# Mutating a nanobody against UPF0200 protein DRJ47_03850

The starting design is a nanobody (VHH) that reaches its target, the Thermoprotei UPF0200 protein DRJ47_03850, with all three CDR loops. Every structure and binding effect here comes from computation rather than experiment.

Target sequence: MKRCLLVVLVGLPGAGKSIIGEVAQERGYVRVTMGDVIREELSRRGLDLTRENMLRLARELRKTFGNDIVARLTVKKIEKMFSMISDNVLKLLIDGVRSPREYEYFKNFASKAPSAKTIILAVHASPKTRFKRLVERGRVDDPHTWEEFCERDKEELGFGIGEVIALADYMIINERKSIEDLKREANELFELIEGEYFEDTG

Starting nanobody: EVQLVESGGGLVQPGGSLRLSCAASGYTRGIFATGWYRQAPGKGREFVAAIIRGGSTEYADSVKGRFTISRDNSKNTVYLQMNSLRAEDTAVYYCAASGNIFGSWEYWGQGTQVTVSS

Computed backbone of the complex, before any changes:
Amino acid sequence: MKRCLLVVLVGLPGAGKSIIGEVAQERGYVRVTMGDVIREELSRRGLDLTRENMLRLARELRKTFGNDIVARLTVKKIEKMFSMISDNVLKLLIDGVRSPREYEYFKNFASKAPSAKTIILAVHASPKTRFKRLVERGRVDDPHTWEEFCERDKEELGFGIGEVIALADYMIINERKSIEDLKREANELFELIEGEYFEDTG
Amino acid sequence: EVQLVESGGGLVQPGGSLRLSCAASGYTRGIFATGWYRQAPGKGREFVAAIIRGGSTEYADSVKGRFTISRDNSKNTVYLQMNSLRAEDTAVYYCAASGNIFGSWEYWGQGTQVTVSS
């Protein structure tokens, strides 16, 4: 009997999700990144994987098939992969959920699958800390001014991510901590989550 | 972090065989797929073969029937058995791995040269 644990990782930009994702990967989680649905579709169409093409296609799909299309396609991919693998236990780290409606698709998948469970894990840091991290990272798409950062946060909150964060089953505060301490805390939390899951389904 | 180390490349005559190895270390338990790409001089990187968790395999049309990808789970090593080699198989062969179900290929080895010549 196959068992599936879905950990939905949420946090505003700059909160530190990447470090938590590394810990999960070390523990055998396979990543599911919602933006990769768009990359896969661009590749299928023979289009370059540029940020411009990503944004354009995402908008086109949402206009044509509804705002939840990316979540629906992601769950469809999970269902396909779950049927193809021979592993008795599949642990998934879900990245890119921005709204309660998107989360419901993963929750609905888990409610229909025998021995499946979803957990929301939130990563939080103060706006000042997140802004500083994004400026230091300095990617082309990252905000470079406080005003750009605040607009980015308003946009993310407008999608509904704040509700998903507030309703998380677990939360890690990534503030005034070393990377080493953060990884240790994340490991302890994954052990707790996995222990509860395997006890409940055993 | 995952590190990939290729070995087994070399010089071989047409019709010959080579076996490439890709040893993975680091956080390997999260790897979903491992595969091989190749790049001939002056050309882009080309997909060769892949194996996913559970053992399913995929091959480029140009290598089907000649190349076989396999995995030894006990050694965290993926192999590419290359038979009936042709001059056009000459390339740098790269091992790649993905921890994402969409095949993101975020981890790459340094490459190993395969040269097929008379």
């Amino acid at each position: 009997m196959k068992r599936c644990l879905l950990v939905v990782l949420v946090g505003l930009p700059g909160a530190g999700k990447s470090i938590i994702g590394e810990v999960a990967q070390e523990r055998g989680y396979v990543r599911v990144t919602m933006g990769d649905v768009i990359r896969e579709e661009l590749s299928r169409r023979g289009l370059d994987l540029t940020r411009e093409n990503m944004l354009r296609l995402a908008r086109e799909l949402r206009k044509t098939f509804g705002n939840d299309i990316v979540a629906r396609l992601t769950v469809k991919k999970i269902e396909k992969m779950f049927s193809m693998i021979s592993d008795n236990v599949l642990k998934l780290l879900i990245d890119g959920v921005r709204s309660p409606r998107e989360y419901e698709y993963f929750k609905n998948f888990a409610s229909k699958a025998p021995s499946a469970k979803t957990i929301i894990l939130a990563v939080h840091a103060s706006p000042k800390t997140r802004f500083k991290r994004l400026v230091e990272r300095g990617r082309v798409d990252d905000p470079h001014t406080w005003e750009e950062f605040c607009e980015r946060d308003k946009e993310e909150l407008g999608f509904g991510i704040g509700e998903v964060i507030a309703l998380a089953d677990y939360m890690i505060i990534n503030e005034r901590k070393s990377i080493e301490d953060l990884k240790r805390e994340a490991n302890e939390l994954f052990e707790l989550i996995e222990g509860e899951y395997f006890e409940d389904t055993g | 972090e995952v590190q990939l180390v290729e070995s087994g490349g070399g010089l071989v005559q047409p019709g010959g065989s080579l076996r490439l190895s890709c040893a993975a270390s680091g956080y390997t338990r999260g790897i979903f797929a491992t595969g091989w790409y190749r790049q001939a001089p002056g050309k882009g990187r080309e997909f060769v073969a892949a194996i996913i968790r559970g053992g399913s395999t995929e091959y480029a049309d140009s290598v089907k029937g000649r190349f076989t990808i396999s995995r030894d789970n006990s050694k965290n090593t993926v192999y590419l058995q290359m038979n009936s080699l042709r001059a056009e198989d000459t390339a740098v062969y790269y091992c790649a791995a993905s921890g994402n179900i969409f095949g993101s290929w975020e981890y790459w080895g340094q490459g190993t040269q395969v040269t097929v010549s008379s």

Residues are numbered sequentially along each chain, without an antibody scheme.

The binder's CDR3 lies along a target strand, where G99 and I101 make backbone hydrogen bonds with the target's R31. Binder F102 sits between two helices, against target D36, V37, T74 and K77. In CDR1, Y27 rests on target E26, the G30 backbone hydrogen-bonds to target Q25, and F32 covers target V30 and M81. CDR2's R53 forms a salt bridge with target D87.

Each round mutates the template, meaning the best design so far, and is compared with it.

## Round 1: R29F/F102V

What does R29F/F102V do? Predicted binding is far weaker, and the template stays.

Binder R29 only grazes the target around E26, whereas F102 fills the space between helices. Valine probably leaves that space underfilled, but the variant has no reliable pose, and either mutation could contribute.

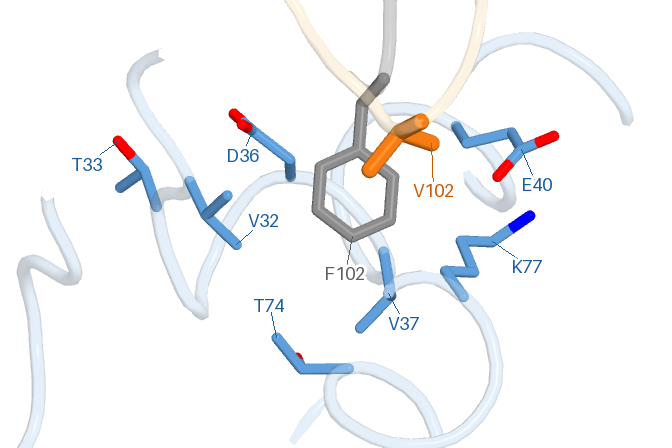
Binder F102V, old side chain gray and new orange, with target residues including D36, V37, T74 and K77 in blue. Dashes in these pictures mark polar contacts in a single prediction; some don't hold up in repeat predictions, and the text doesn't count them.

## Round 2: S56H/G99A

How does S56H/G99A fare? It comes out ahead in the prediction and becomes the template.

In CDR2, histidine settles against target M84, which serine hardly reached. A99 keeps the backbone bond to target R31 and adds contact with Q25, although binder I101 loses target M81. Either side chain may help by covering more surface.

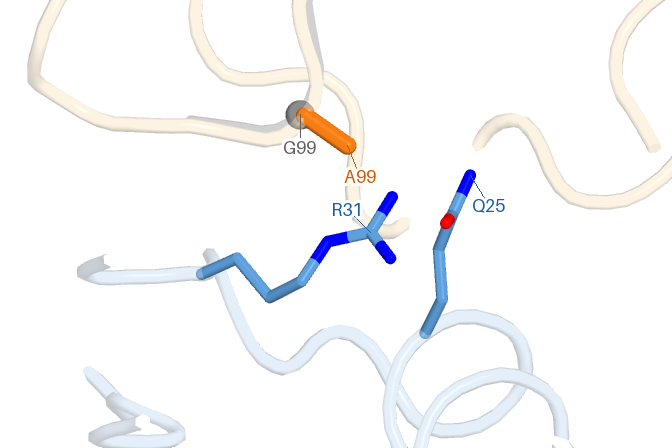
Binder G99A with target Q25 and R31.

## Round 3: F32P

What happens with F32P? Predicted affinity falls sharply, so it is dropped.

The phenylalanine covered the target's nonpolar V30 and M81, and without it no dependable pose emerges. Proline removes the aromatic ring and constrains the backbone, so lost packing and a distorted CDR1 are both plausible causes.

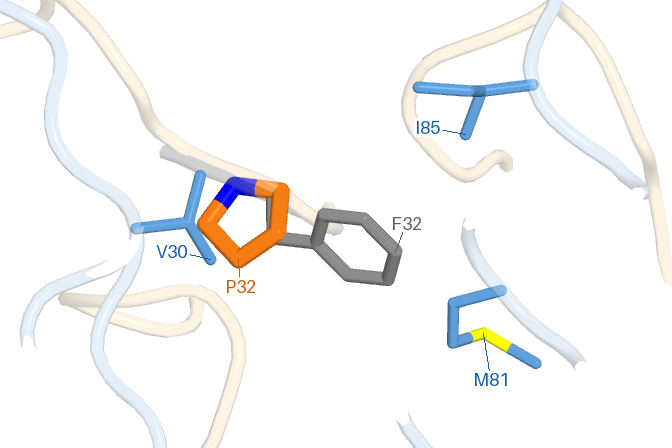
Binder F32P, overlaid on the earlier pose, with target V30, M81 and I85.

## Round 4: F102V

And F102V by itself? It is predicted to weaken binding and is not kept.

Valine still touches target D36 and K77 but loses V37 and T74, suggesting it is too short for this site. Binder A99 also loses target Q25. New contacts from binder F32 to target I85 and binder I101 to target M81 do not compensate.

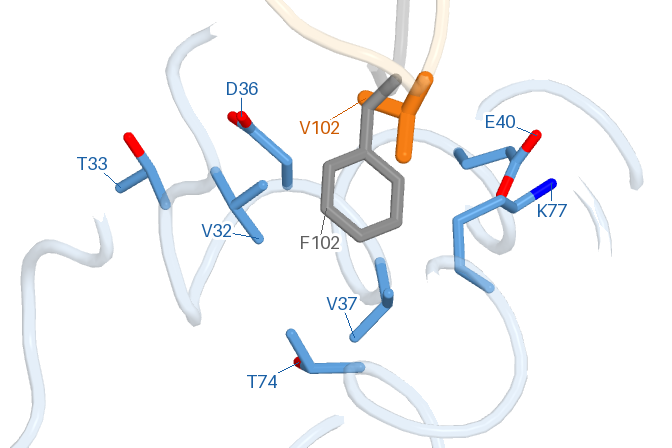
Binder F102V with target D36, V37, T74 and K77.

## Round 5: T34M/A99N/S104L

Where does T34M/A99N/S104L land? Predicted affinity rises, and all three mutations carry forward.

N99 retains alanine's contacts and adds a hydrogen bond to the target's Y29 backbone. L104 lies against target D36 and R39, where serine only brushed D36. Binder position 34 has no steady contact before or after.

Nearby, binder F32, I101 and F102 gain nonpolar contacts, while binder N100 loses its hydrogen bonds to target T33 and D36. The credit cannot be assigned to one mutation.

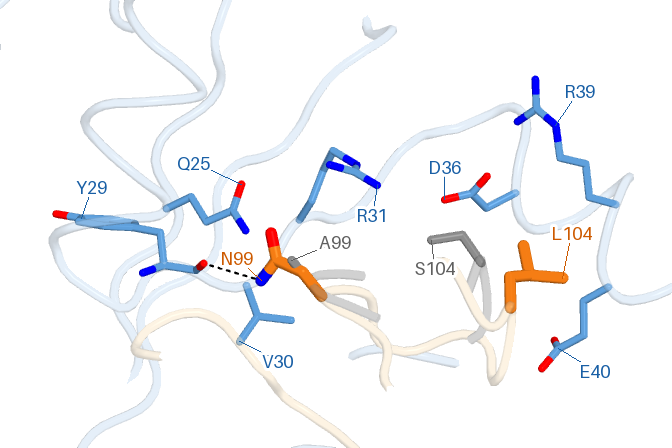
Binder A99N and S104L with target Q25, Y29, R31, D36 and R39.

## Round 6: G103I

What comes of G103I? Predicted binding is stronger, making this the new template.

The CDR3 glycine scarcely met target E40, while isoleucine packs against M81. Covering more of that nonpolar methionine is the likely benefit. Its neighbors adjust: binder F102 regains target T74 and loses V32, and binder I101 loses target K77.

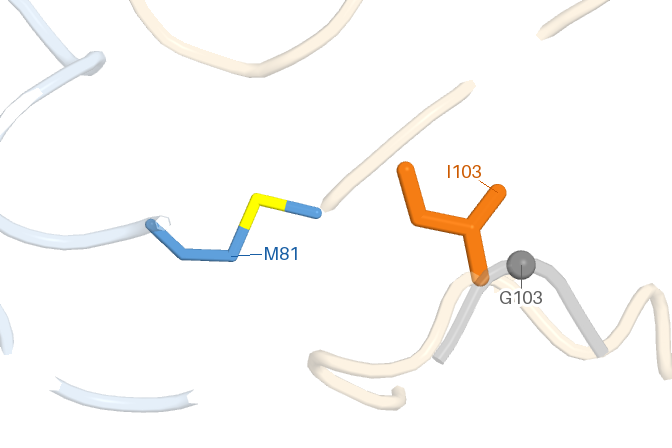
Binder G103I with target M81.

## Round 7: G54Y/N99D/I101D

How does G54Y/N99D/I101D compare? It comes out far behind in the prediction and is discarded.

In the template, the G54 backbone bonds to target S86, N99 and I101 pair with the target strand, and I101 touches target V32 and M81. Aspartate at 101 would put charge against nonpolar side chains, a plausible cost. Without a reliable pose, though, the other mutations remain suspects.

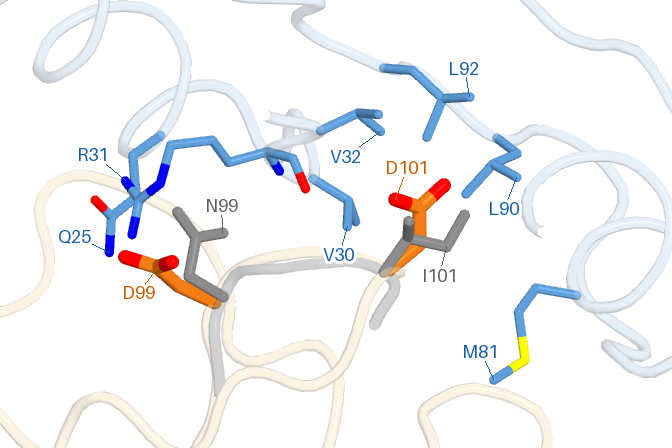
Binder I101D and N99D, overlaid on the earlier pose, with target Q25, R31, V32 and M81.

## Round 8: Y27T/G54N/F102Y

What about Y27T/G54N/F102Y? It is predicted to weaken binding greatly, leaving the template unchanged.

No convincing pose is found. Threonine probably cannot replace Y27's packing and hydrogen bonding along the target helix at E22, Q25 and E26. Asparagine might disturb the backbone bond from 54 to target S86, and tyrosine's hydroxyl may fit poorly at 102.

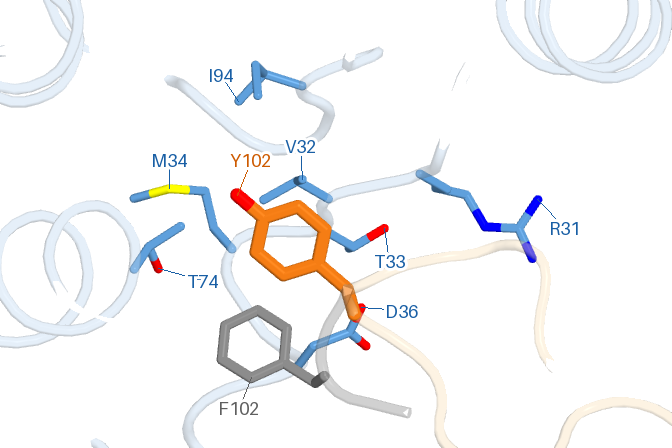
Binder F102Y, overlaid on the earlier pose, with target V32, T33, D36 and T74.

## Round 9: F32W/L104T

What is the effect of F32W/L104T? Predicted affinity barely moves, and the template stands.

Tryptophan covers the same target V30, M81 and I85 as phenylalanine, so a larger ring seems to fit. Threonine gives up leucine's packing on target D36, R39 and E40, only skimming D36. Both changes may be minor, or they may offset each other.

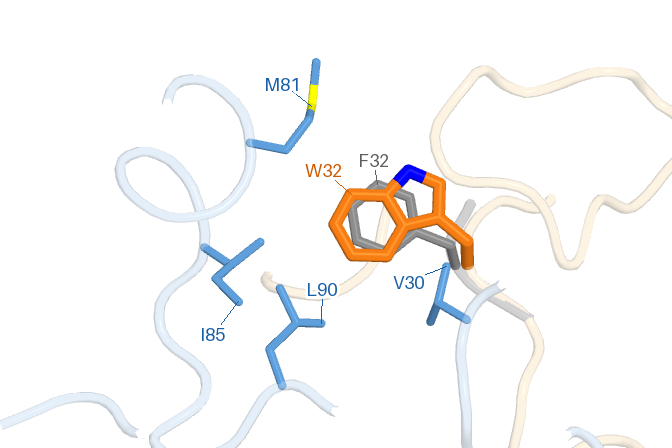
Binder F32W with target V30, M81, I85 and L90.

## Round 10: F32Y/I52Y/R53L

How does F32Y/I52Y/R53L turn out? Predicted binding is much weaker, so none of these is retained.

The variant lacks a trustworthy pose. Leucine cannot reproduce R53's hydrogen bond to the target's G28 backbone or complement acidic D87. Tyrosine at 32 brings a hydroxyl to a nonpolar patch, and at 52 it adds bulk where isoleucine lightly touched target M84 and I85. Any of these could matter.

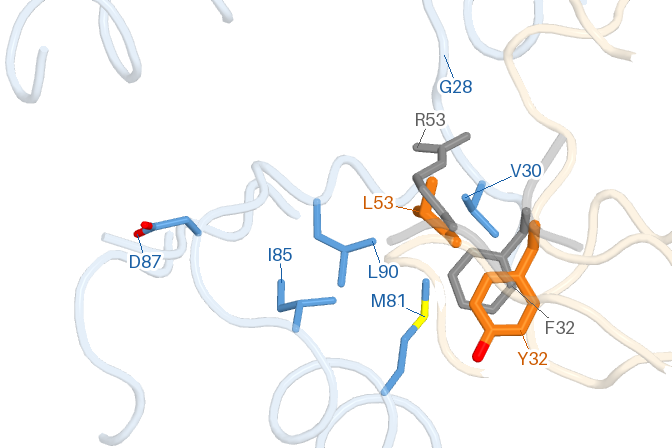
Binder R53L and F32Y with target G28, V30, M81, I85 and D87.

## Round 11: Y27N/G30I/F102D

What follows from Y27N/G30I/F102D? Predicted affinity drops steeply, and the variant is set aside.

Here too the pose is unreliable. Aspartate replaces the ring at 102 with a negative charge near target D36 and E40, which may repel it. CDR1 also loses Y27's ring and gains a branched side chain where G30 bonded to target Q25, so the cause stays open.

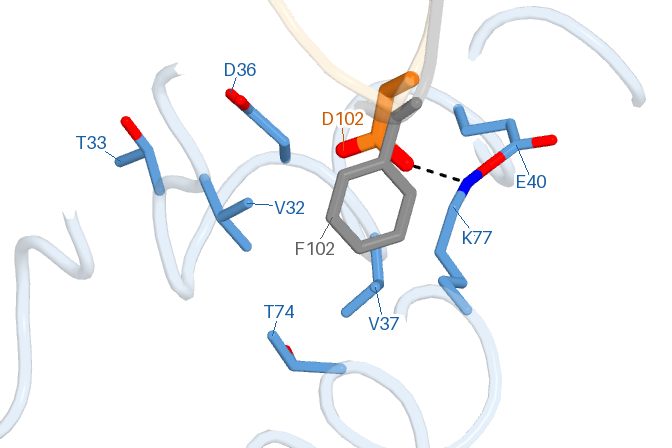
Binder F102D with target D36, V37, E40, T74 and K77.

## Round 12: L104Q

Where does L104Q leave things? Predicted binding is about the same, and leucine stays.

Glutamine keeps contact with target D36 but loses R39 and E40. Together with the threonine variant, this suggests that leucine's wider packing on this charged helix contributes little.

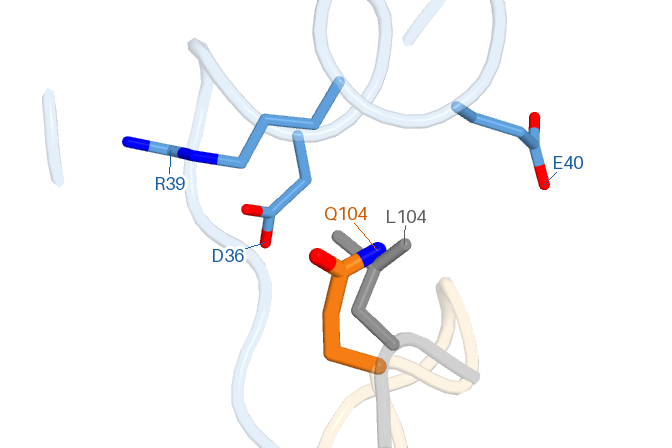
Binder L104Q with target D36, R39 and E40.

## Round 13: R29Y

How does R29Y perform? It comes out behind in the prediction, so arginine remains.

Both side chains lie against target E26, but tyrosine lacks the positive charge that may suit that glutamate. Binder Y27 also loses its hydrogen bond to E26, and binder N99 loses its contacts with target Q25 and the target's Y29 backbone.

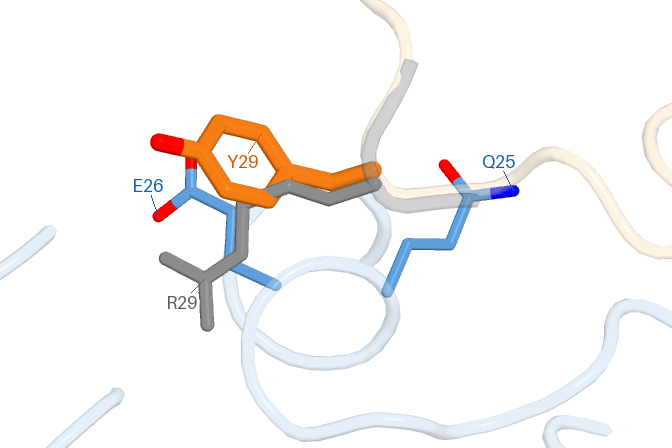
Binder R29Y with target Q25 and E26, the old binder overlaid on the new pose.

## Round 14: I52W/F102Y

What does I52W/F102Y bring? Predicted binding is far weaker, and the template is retained.

No credible pose results. Tryptophan may crowd CDR2 near target M84 and I85, or the hydroxyl at 102 may not suit the space between helices. F102Y also appears in round 8, but never alone, so its role is uncertain.

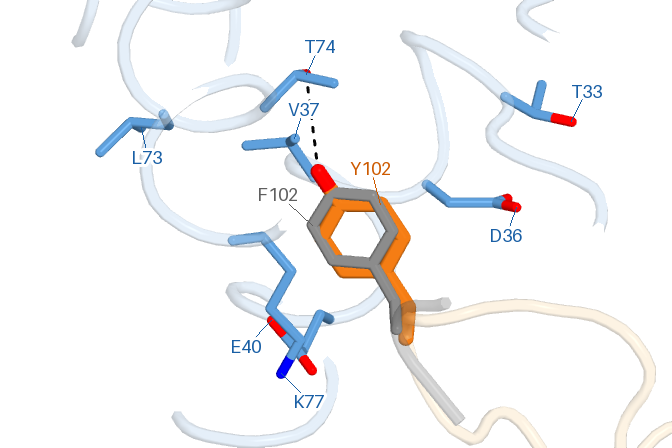
Binder F102Y with target D36, V37, E40, T74 and K77.

## Round 15: N99G

What difference does N99G make? Predicted affinity holds roughly level, and the template keeps asparagine.

Glycine gives up the packing on target Q25 and the bond to the target's Y29 backbone, and binder Y27 stops packing against Q25. The backbone bond to target R31 survives, suggesting that it matters more here than asparagine's side chain.

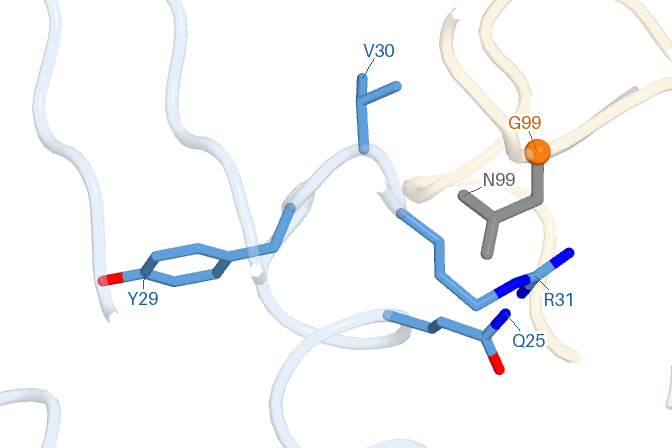
Binder N99G with target Q25, Y29, V30 and R31.

## Round 16: G30A/N99S/L104R

What is the result of G30A/N99S/L104R? It is predicted to strengthen binding and becomes the template.

A30 trades glycine's backbone bond to target Q25 for packing on Q25 and G28. S99 keeps only the backbone bond to target R31, and binder Y27 loses its hydrogen bond to target E26. R104 forms a salt bridge with target D36, despite the like charge of target R39 nearby. The new packing and charge pairing are plausible gains, though neither is isolated.

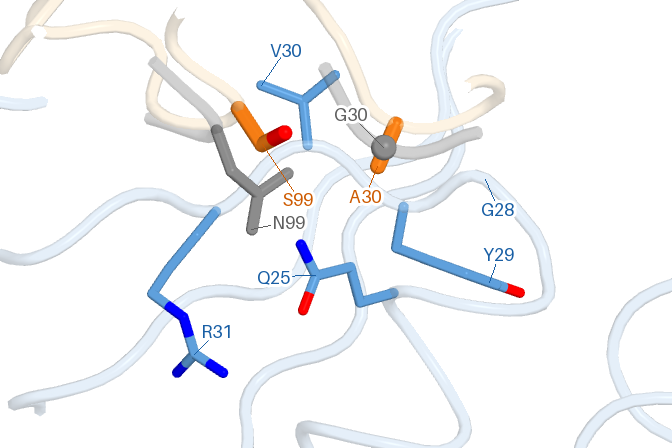
Binder N99S and G30A with target Q25, G28, Y29 and R31.

## What this target wants

The round 16 design is the best overall, with a confidently modelled interface and far stronger predicted binding than the start. It carries G30A/T34M/S56H/G99S/G103I/S104R.

Final nanobody: EVQLVESGGGLVQPGGSLRLSCAASGYTRAIFAMGWYRQAPGKGREFVAAIIRGGHTEYADSVKGRFTISRDNSKNTVYLQMNSLRAEDTAVYYCAASSNIFIRWEYWGQGTQVTVSS

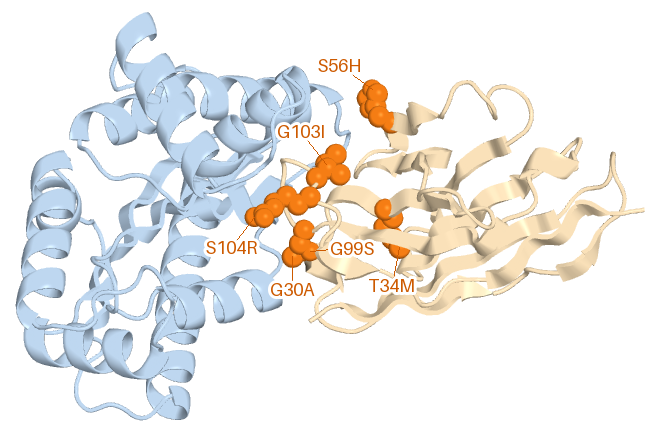
The whole final complex, target pale blue and binder pale orange, with side chains that differ from the start as orange spheres.

The predictions favor a CDR3 whose backbone pairs with target R31 at binder positions 99 and 101, surrounded by nonpolar packing. Binder I101, I103 and an aromatic ring at 32 converge on target M81, while F102 spans the helices at target V37 and T74. Single mutations give the clearest support for F32, F102 and I103.

At the edges, the favored design has Y27 and R29 by the target's E26 helix, R53 paired with target D87, G54 bonded to target S86, and H56 on target M84. Position 99 accepts several small or polar residues. Position 104 is also tolerant, with arginine able to pair with target D36.

The predictions argue against proline at 32, valine at 102 and tyrosine at 29. Aspartate at 101 or 102, tyrosine at 102, aromatics at 52 and replacements for Y27, R53 or G54 also look risky, although they appear only alongside other mutations.